Designing a minibinder against the RNA helicase CshA

The binder covers a largely hydrophobic patch on CshA, an ATP-dependent RNA helicase from Bacilli. A beta sheet forms the floor of this surface, and helices and loops carrying several charged side chains form its rim.

Target sequence: MQNFKELGISDNTVQSLESMGFKEPTPIQKDSIPYALQGIDILGQAQTGTGKTGAFGIPLIEKVVGKQGVQSLILAPTRELAMQVAEQLREFSRGQGVQVVTVFGGMPIERQIKALKKGPQIVVGTPGRVIDHLNRRTLKTDGIHTLILDEADEMMNMGFIDDMRFIMDKIPAVQRQTMLFSATMPKASKL

Starting binder, 64 residues: SKIKIFEPKFKSPKEIDRMMKKLENELERAKEQGDEELIQIIEARMRLVLLSYMRNHKIVVIKD

Structure prediction before any mutation:
């Protein structure tokens, strides 16, 4: 039985997980975290309630380097999911100096511009508002080494595929790790 | 969990556009036929193409 430490997770993050009541990784976390820590791209099947945010979020916290500038971008289909993901990332990284900012529609952009100026390492957002910040140059992409496409099947159903491609074009591709999670997946042999 | 490793070769933006257009046409036909299994297959292939966009690297597919 593998625990988080045996998967290569640092003591600080293991302590945060234990304080949240997470003692053992879920199946998707066990299967994905080792590859995520190696920088390998992941196409993962994960439904709500399976520990999906931990599967990408825990290794993402481990990959934060230094204190300035956006290093990771997470796309989510809705502002509610973006807020939930951001809160879990803050809990995983409690006491580690990791700053997480959300950017999503339905509110004035000025708060988000101000928050982005503080140099957060992690941004979680919905596709349309992320594009707004890219066009305004208030979200800088030079330091982004990890891109997460969360609930990508829902984002495609909502018509965000062109938005996702636009965003990917703005992020340096050569050294970028990308992880994509969806609730639906056929047998791998059919891909 | 079932795990499979893909190593797609680099494809240009033009090649990706052509692949996606073909998959979109196939998806439309599958939806007209109500073939839910084929719809899921085509949609997953589109996601794999999206991950392969202008990149030459290993992809791990993880299915429960």
């Amino acid at each position: 039985m593998q625990n988080f430490k045996e998967l290569g997770i640092s003591d600080n993050t293991v302590q945060s997980l234990e304080s949240m009541g997470f003692k053992e990784p879920t199946p998707i976390q066990k299967d994905s975290i080792p590859y995520a820590l190696q920088g390998i791209d992941i196409l993962g099947q994960a439904q709500t309630g399976t520990g999906k945010t931990g599967a990408f979020g825990i290794p993402l916290i481990e990959k934060v380097v230094g204190k300035q500038g956006v290093q990771s971008l997470i796309l989510a289909p809705t502002r509610e999911l973006a807020m939930q993901v951001a809160e879990q990332l803050r809990e995983f990284s409690r006491g580690q100096g990791v700053q997480v900012v959300t950017v999503f529609g339905g509110m004035p952009i000025e708060r988000q511009i101000k928050a982005l100026k503080k140099g957060p390492q992690i941004v979680v957002g919905t596709p349309g508002r992320v594009i707004d910040h890219l066009n305004r140059r208030t979200l800088k992409t030079d330091g982004i080494h990890t891109l997460i496409l969360d609930e990508a099947d829902e984002m495609m159903n909502m018509g965000f595929i062109d938005d996702m491609r636009f965003i990917m074009d703005k992020i340096p591709a050569v050294q970028r790790q990308t992880m994509l999670f969806s609730a639906t997946m056929p047998k791998a042999s059919k891909l | 969990s079932k795990i499979k490793i893909f190593e797609p070769k680099f494809k240009s933006p033009k090649e990706i556009d052509r692949m996606m257009k073909k998959l979109e046409n196939e998806l439309e036909r599958a939806k007209e036929q109500g073939d839910e299994e084929l719809i899921q297959i085509i949609e997953a292939r589109m996601r794999l193409v999206l991950l392969s966009y202008m990149r030459n690297h290993k992809i791990v597919v993880i299915k429960d």

At the start, the binder's second strand paired with the target's backbone at Asp41, Leu43 and Gln45. Its second helix lay across the sheet, and its first helix met the target's Ile161 and Arg165. All structures and outcomes here are computed predictions, plausible but untested by experiment. Each round applied its substitutions to the best design so far.

Round 1 introduced P13R/I16F/R47Y and gave a much better predicted binder. In the first helix, Arg13 formed a salt bridge to the target's Asp169, where proline had made no steady contact, and Phe16 rested against the target's Arg165, which isoleucine had only grazed. In the second helix, Tyr47 kept arginine's contacts with the target's Ala152, Met156, Leu180 and Ser182, added Leu43, and hydrogen-bonded to the backbone of Asp153 instead of Thr184. An aromatic ring probably suits this mostly nonpolar pocket better than a charge does, though the credit cannot be divided. All three substitutions were carried forward.

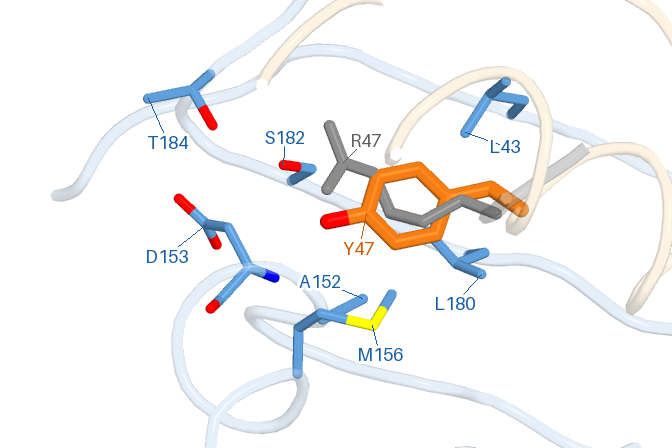
R47Y, with the old side chain gray, the new one orange, and target residues including Leu43, Asp153 and Met156 blue. Each close-up shows one of several predicted models, with close polar atoms joined by dashes; a bond that most other predictions lack is treated as absent in the text.

With Q40V/I62S in round 2, predicted binding was much weaker. The binder's Gln40 had touched the target's Thr184, while Ile62, in the second strand, had nestled against the target's Ile28, Asp31 and Ser32. The variant could not be placed reliably, so its contacts are unknown. Serine may offer too little nonpolar surface to that target helix.

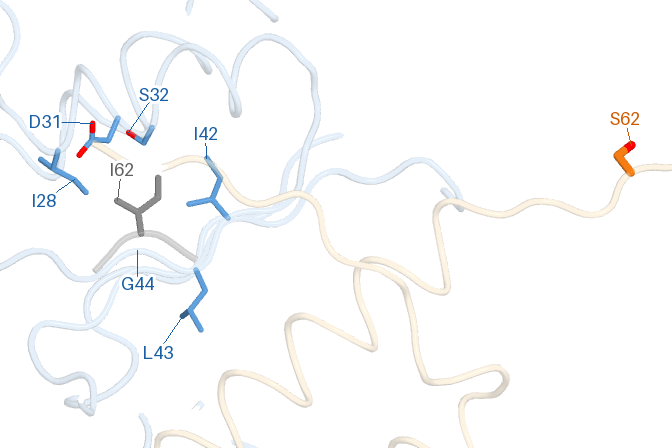
I62S, laid onto the earlier design's pose, near the target's Ile28, Asp31 and Ser32.

Round 3, L50F/V60I/D64P, was predicted to weaken binding. In the second helix, Phe50 reached beyond the target's Ile161 to Met164, Arg165 and Met168, but the binder's Phe16 and Asp17 lost their hold on Arg165, perhaps displaced by the ring. Ile60 kept valine's contacts. The terminal Pro64, which has no backbone NH, lost a hydrogen bond to the target's Gln45.

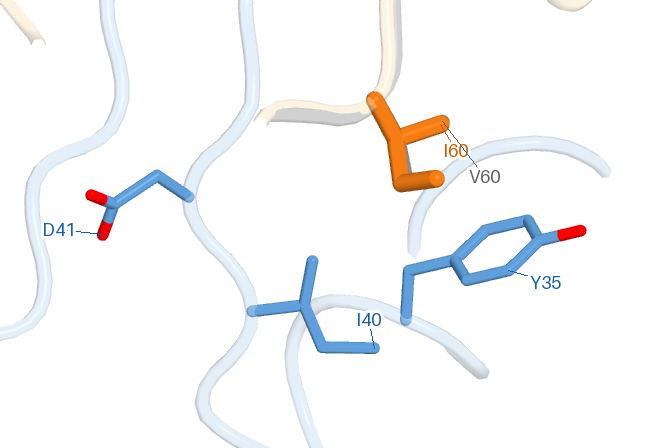
V60I beside the target's Tyr35, Ile40 and Asp41.

E24L/D64N, in round 4, left predicted binding about the same. Leu24, in the first helix, kept contact with the target's Ile161, added Met158 and removed a negative charge near Asp162, while Asn64 still hydrogen-bonded to the target's Gln45. These attractive-looking changes brought no net gain and were not kept.

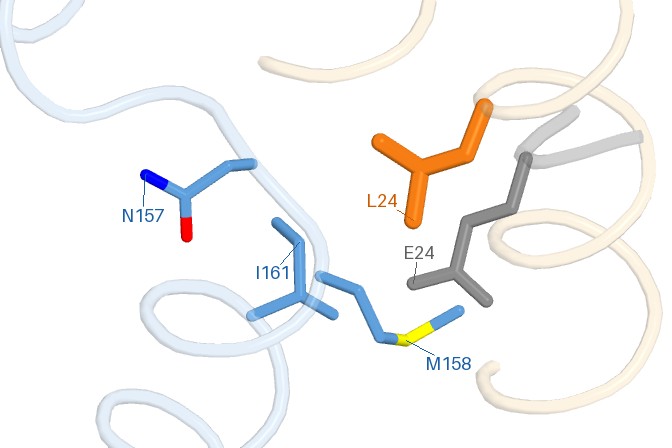
E24L near the target's Asn157, Met158 and Ile161.

Round 5 tried R13Q/Y47E/K63P, and the modelled interaction got weaker. Gln13 lost the salt bridge to the target's Asp169. Glu47 hydrogen-bonded to the target's Ser182 but gave up Leu43 and Ala152 and brought a like charge near Asp153. In the second strand, Pro63 lost lysine's hydrogen bond to the target's Gln45. Any of the three could have contributed.

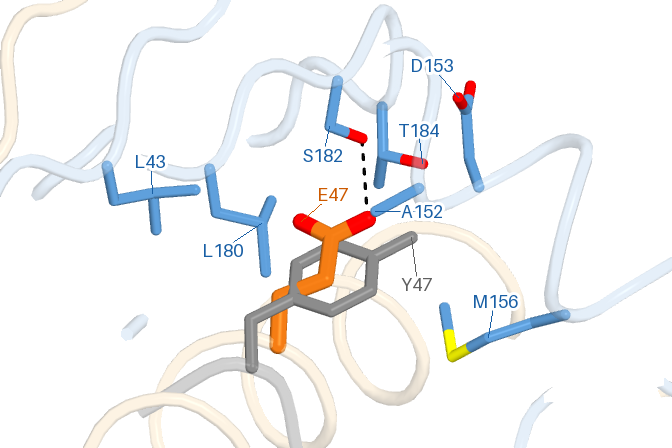
Y47E among the target's Asp153, Met156, Leu180 and Ser182.

In round 6, R55K/K63V was predicted to strengthen binding. Lys55, in the loop after the second helix, preserved arginine's salt bridge to the target's Asp41 and its hydrogen bond to the backbone of Arg176, and added one to Thr178. Val63 traded a hydrogen bond for packing against the target's Gln45, Met185 and Ala188. Valine favors strands, which may have helped, but neither substitution was tested alone. Both joined the best design so far.

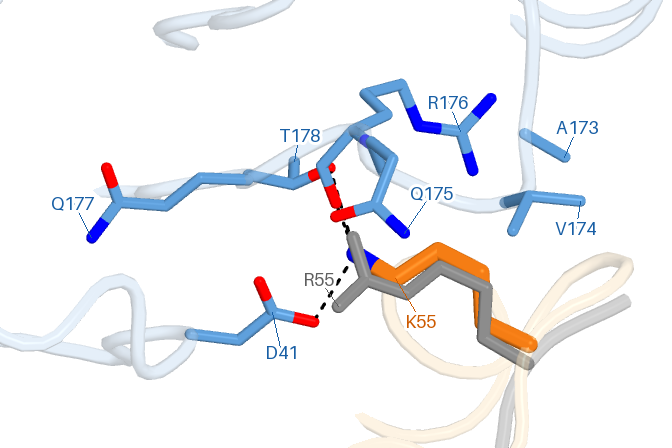
R55K near the target's Asp41, Arg176 and Thr178.

Round 7 made E43Y/A44Y, producing a much poorer predicted binder. Both sit in the second helix. Tyr43 touched the target's Met156, as glutamate had. Ala44 had sat against the target's Met185 and Pro186, and tyrosine also reached its Leu43, Ser182, Thr184 and Leu191. Elsewhere, the binder's Arg13 lost its salt bridge. The extra bulk may have shifted the binder, so new local contacts need not mean a better fit.

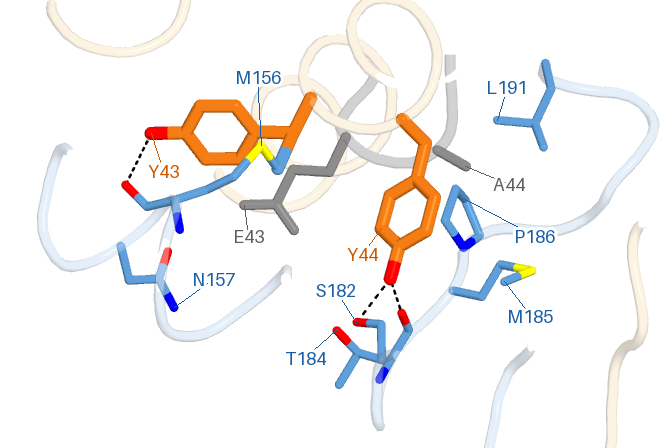
A44Y and E43Y with the target's Met156, Met185 and Pro186.

Predicted binding was weaker with K4Q/L51I/V60R in round 8. Gln4, in the first strand, lost a hydrogen bond to the backbone of the target's Ala188. Ile51 kept leucine's contacts on the target's sheet, and Arg60 kept valine's, but the binder's Lys58 lost its backbone pairing with the target's Asp41. Isoleucine suits a helix less well than leucine, and arginine suits a strand less well than valine, so either might have disturbed the fit.

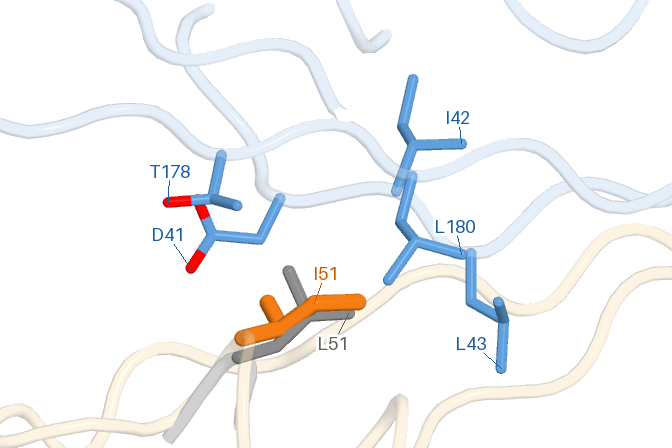
L51I over the target's Leu43, Thr178 and Leu180.

Round 9 combined K58E/I62H, and the modelled interaction became much weaker. The loop residue Lys58 had leaned on the target's Ile40 and paired with Asp41; glutamate scarcely reached either, possibly repelled by the aspartate. His62 kept the strand pairing and hydrogen-bonded to the target's Asp31, but its polar ring may be a poor replacement for isoleucine.

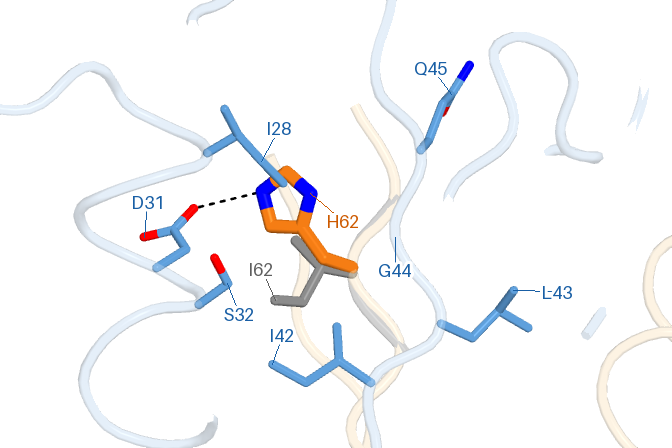
I62H beside the target's Ile28, Asp31 and Ser32.

R13F/E37V/A44L, in round 10, was predicted to be very harmful. No dependable binding arrangement emerged, leaving only the old contacts as a guide. Phe13 could not replace arginine's salt bridge to the target's Asp169, and Leu44 added bulk where alanine had met the target's Met185 and Pro186. The binder's Glu37, in the second helix, had only brushed the target's Lys190.

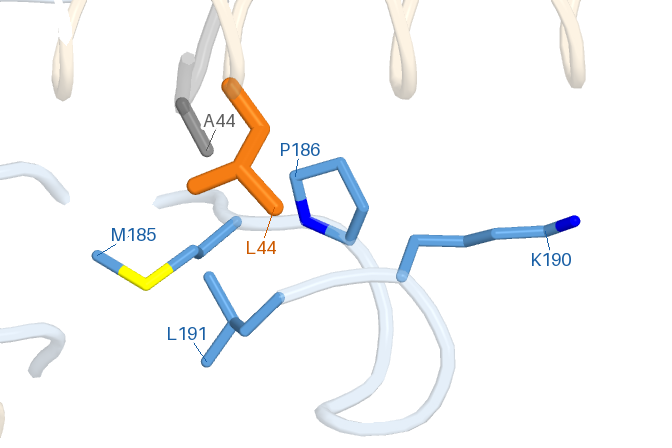
A44L with the target's Met185, Pro186, Lys190 and Leu191.

Round 11 tested E37P/A44L, and predicted binding was again much weaker. Pro37 made no lasting contact. Leu44 added the target's Leu43 to alanine's partners, while the binder's Lys4 let go of the target's Ala188, and Phe6 of the target's Leu191. Since Arg13 was retained this time, crowding at position 44 looks the likelier common cause, although proline could also have disturbed the helix.

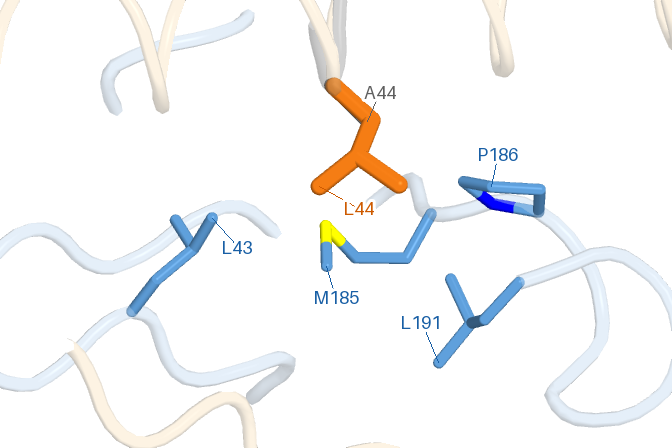
A44L with the target's Leu43, Met185, Pro186 and Leu191.

In round 12, K4Q/R45K was predicted to be harmless but no improvement, and was not kept. Gln4 lost the hydrogen bond to the target's Ala188, and Lys45, in the second helix, lost a glancing contact with the target's Lys190. Both contacts seem dispensable, which points to L51I or V60R as the cost in round 8.

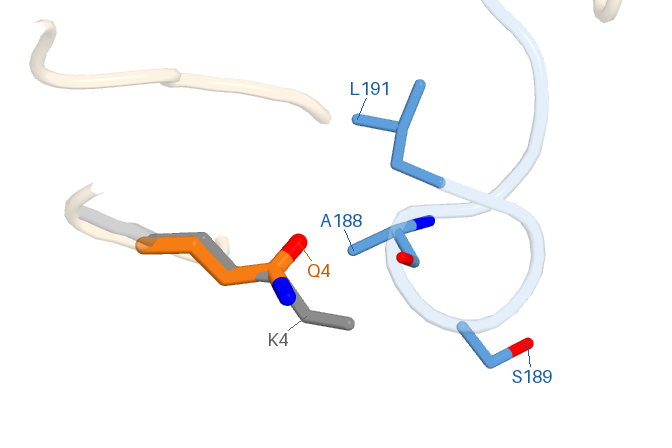
K4Q near the target's Ala188, Ser189 and Leu191.

Round 13, V60I/I62H, yielded a poorer predicted binder. Both residues kept their backbone pairing, and Ile60 still lay against the target's Tyr35 and Ile40. His62 again gained the target's Ile28 and a hydrogen bond to Asp31 while losing Ser32. Each substitution had appeared in an earlier setback, and the contacts do not settle which mattered here.

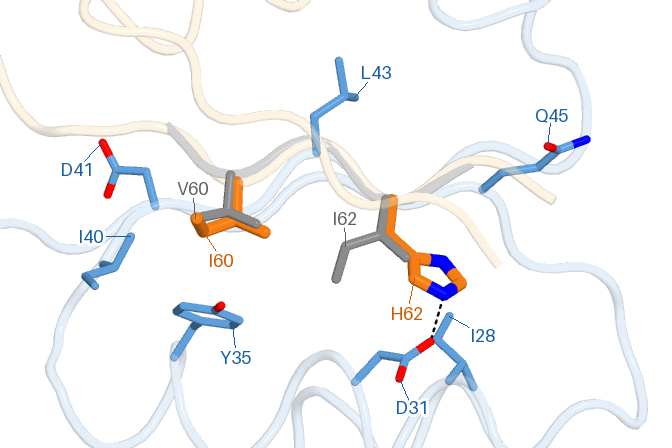
I62H and V60I along the target's Asp31, Tyr35 and Ile40.

Round 14 brought V61W/I62L, which weakened the modelled interaction. In the second strand, Trp61 added the target's Met185 and Ala188 to valine's partners, Leu43 and Leu191, while Leu62 added the target's Ile28 and Ile42. However, the binder's Ala44 lost Met185 and its Val63 lost Ala188. Tryptophan may simply have taken surface that its neighbors already covered.

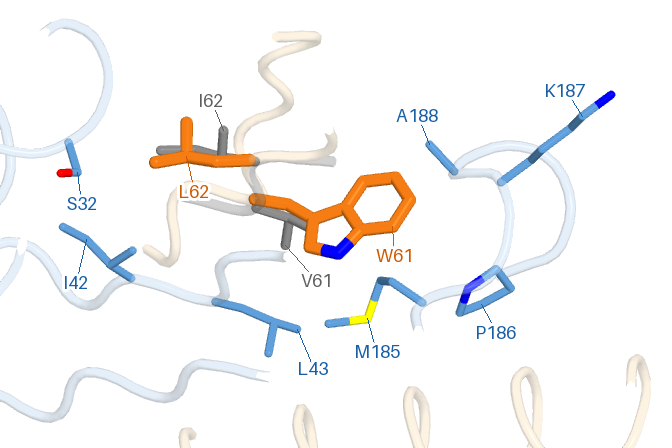
I62L and V61W with the target's Ser32, Leu43, Met185 and Ala188.

With A44Y/Y47D/K58D in round 15, the design was a far poorer predicted binder. Asp47 hydrogen-bonded to the target's Ser182 but no longer reached Ala152, Asp153, Met156 or Met185. Asp58 lost the backbone pairing with the target's Asp41, and Tyr44 again placed a ring in alanine's small space. Crowding, an underfilled pocket and charge repulsion may all have contributed.

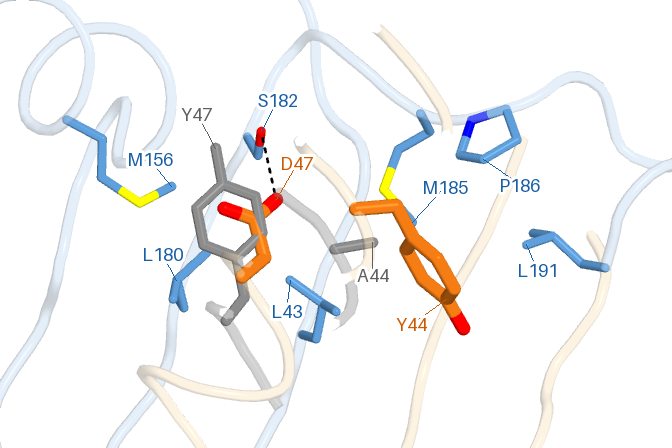
Y47D and A44Y among the target's Leu43, Leu180, Ser182 and Pro186.

Round 16, L27F/L50K/K58W, was predicted to weaken binding greatly. The variant's position on the target was too uncertain for contacts to be read. Leu27, in the first helix, had hardly touched the target, whereas Leu50 had lain against the target's Met164 and Met168, probably an unfavorable place for lysine's charge. Trp58 also replaced a residue at the start of the strand pairing.

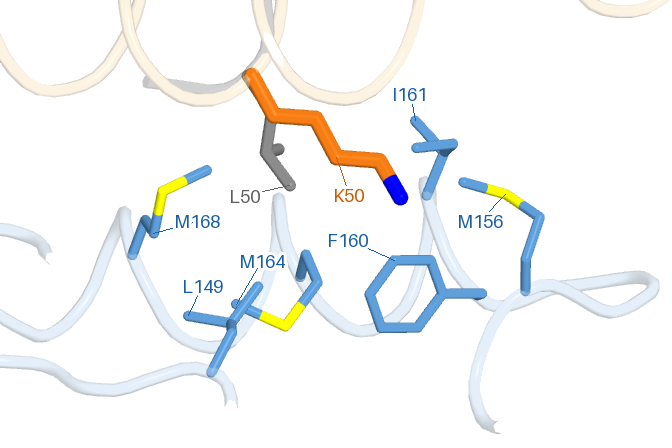
L50K, laid onto the earlier design's pose, near the target's Ile161, Met164 and Met168.

Y47Q/K55R made predicted binding much weaker in round 17. Gln47 kept the target's Met156 and Leu180 and hydrogen-bonded to Ser182, but lost the target's Leu43, Ala152, Asp153 and Met185. Arg55 kept the salt bridge to the target's Asp41 and lost the bond to Thr178. Because Arg55 had been tolerated in the round 1 design, the missing tyrosine probably mattered more.

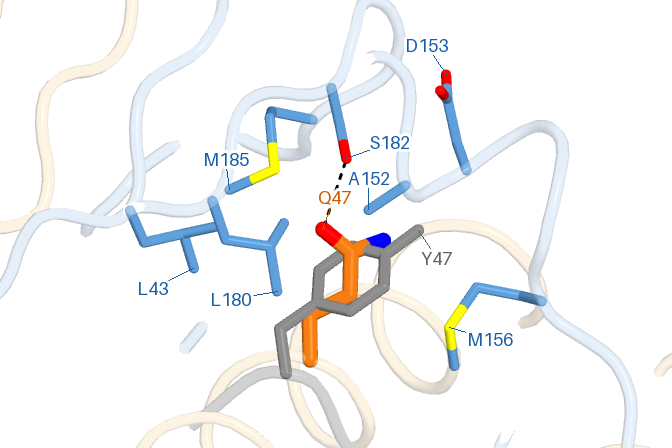
Y47Q among the target's Leu43, Met156, Leu180 and Ser182.

In round 18, I59R/I62R left the modelled interaction far weaker. Arg59 barely reached the target's Asp41, against which isoleucine had rested. Arg62 left the target's Asp31 and Ser32 for Met185, Pro186 and Ala188, and lost its backbone pairing, as did the binder's Lys58. The two long, charged side chains appear to have pulled the strand out of alignment.

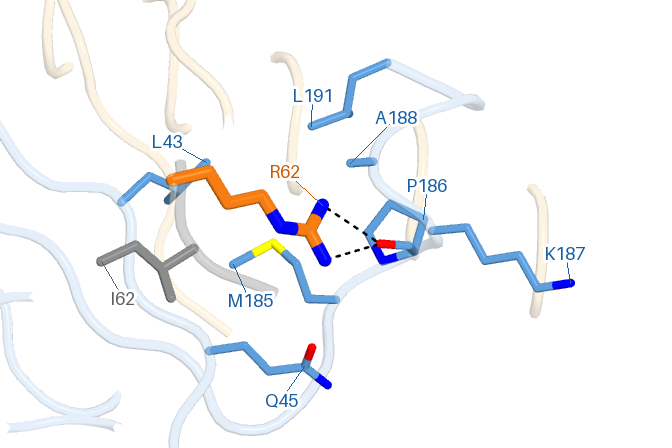
I62R with the target's Gln45, Met185, Pro186 and Ala188.

The best design overall came from round 6. It carried P13R/I16F/R47Y/R55K/K63V and was a much better predicted binder than the start, with a confidently modelled interface.

Final sequence: SKIKIFEPKFKSRKEFDRMMKKLENELERAKEQGDEELIQIIEARMYLVLLSYMKNHKIVVIVD

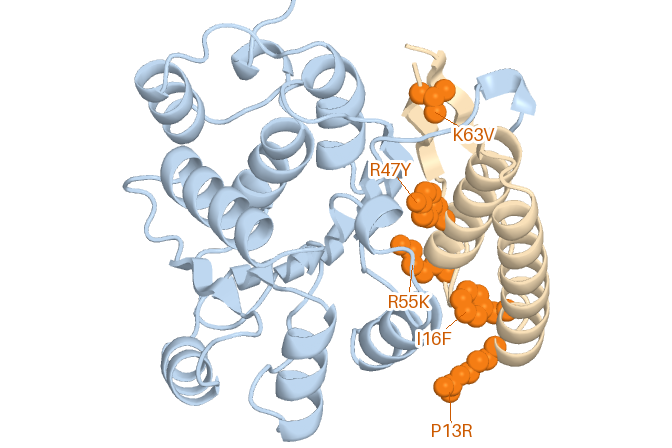
The final complex, with the target pale blue, the binder pale orange and the side chains that differ from the start as orange spheres.

The predictions favor a binder that extends the target's sheet and covers its face with a helix, although every round changed several residues, so individual roles remain inferences. The binder's strand should pair with the target's Asp41, Leu43 and Gln45, using compact, beta-branched nonpolar residues at positions 59 to 63. Every variant that replaced Ile62 fared worse. On the binder's second helix, the favored pattern is a small Ala44 against the target's Met185 and Pro186, an aromatic Tyr47 filling the pocket and bonding to the target's Asp153 backbone, and leucines at 50 and 51.

At the rim, the predictions favor the binder's Arg13 and Lys55 opposite the target's Asp169 and Asp41, with Phe16 against the target's Arg165. Binder positions 4, 24, 45 and 64 each tolerated a change. The things to avoid in the binder are bulk at 44 or 61, shorter polar or acidic residues at 47, acids at 58, and charge at 50 or in the middle of the pairing strand.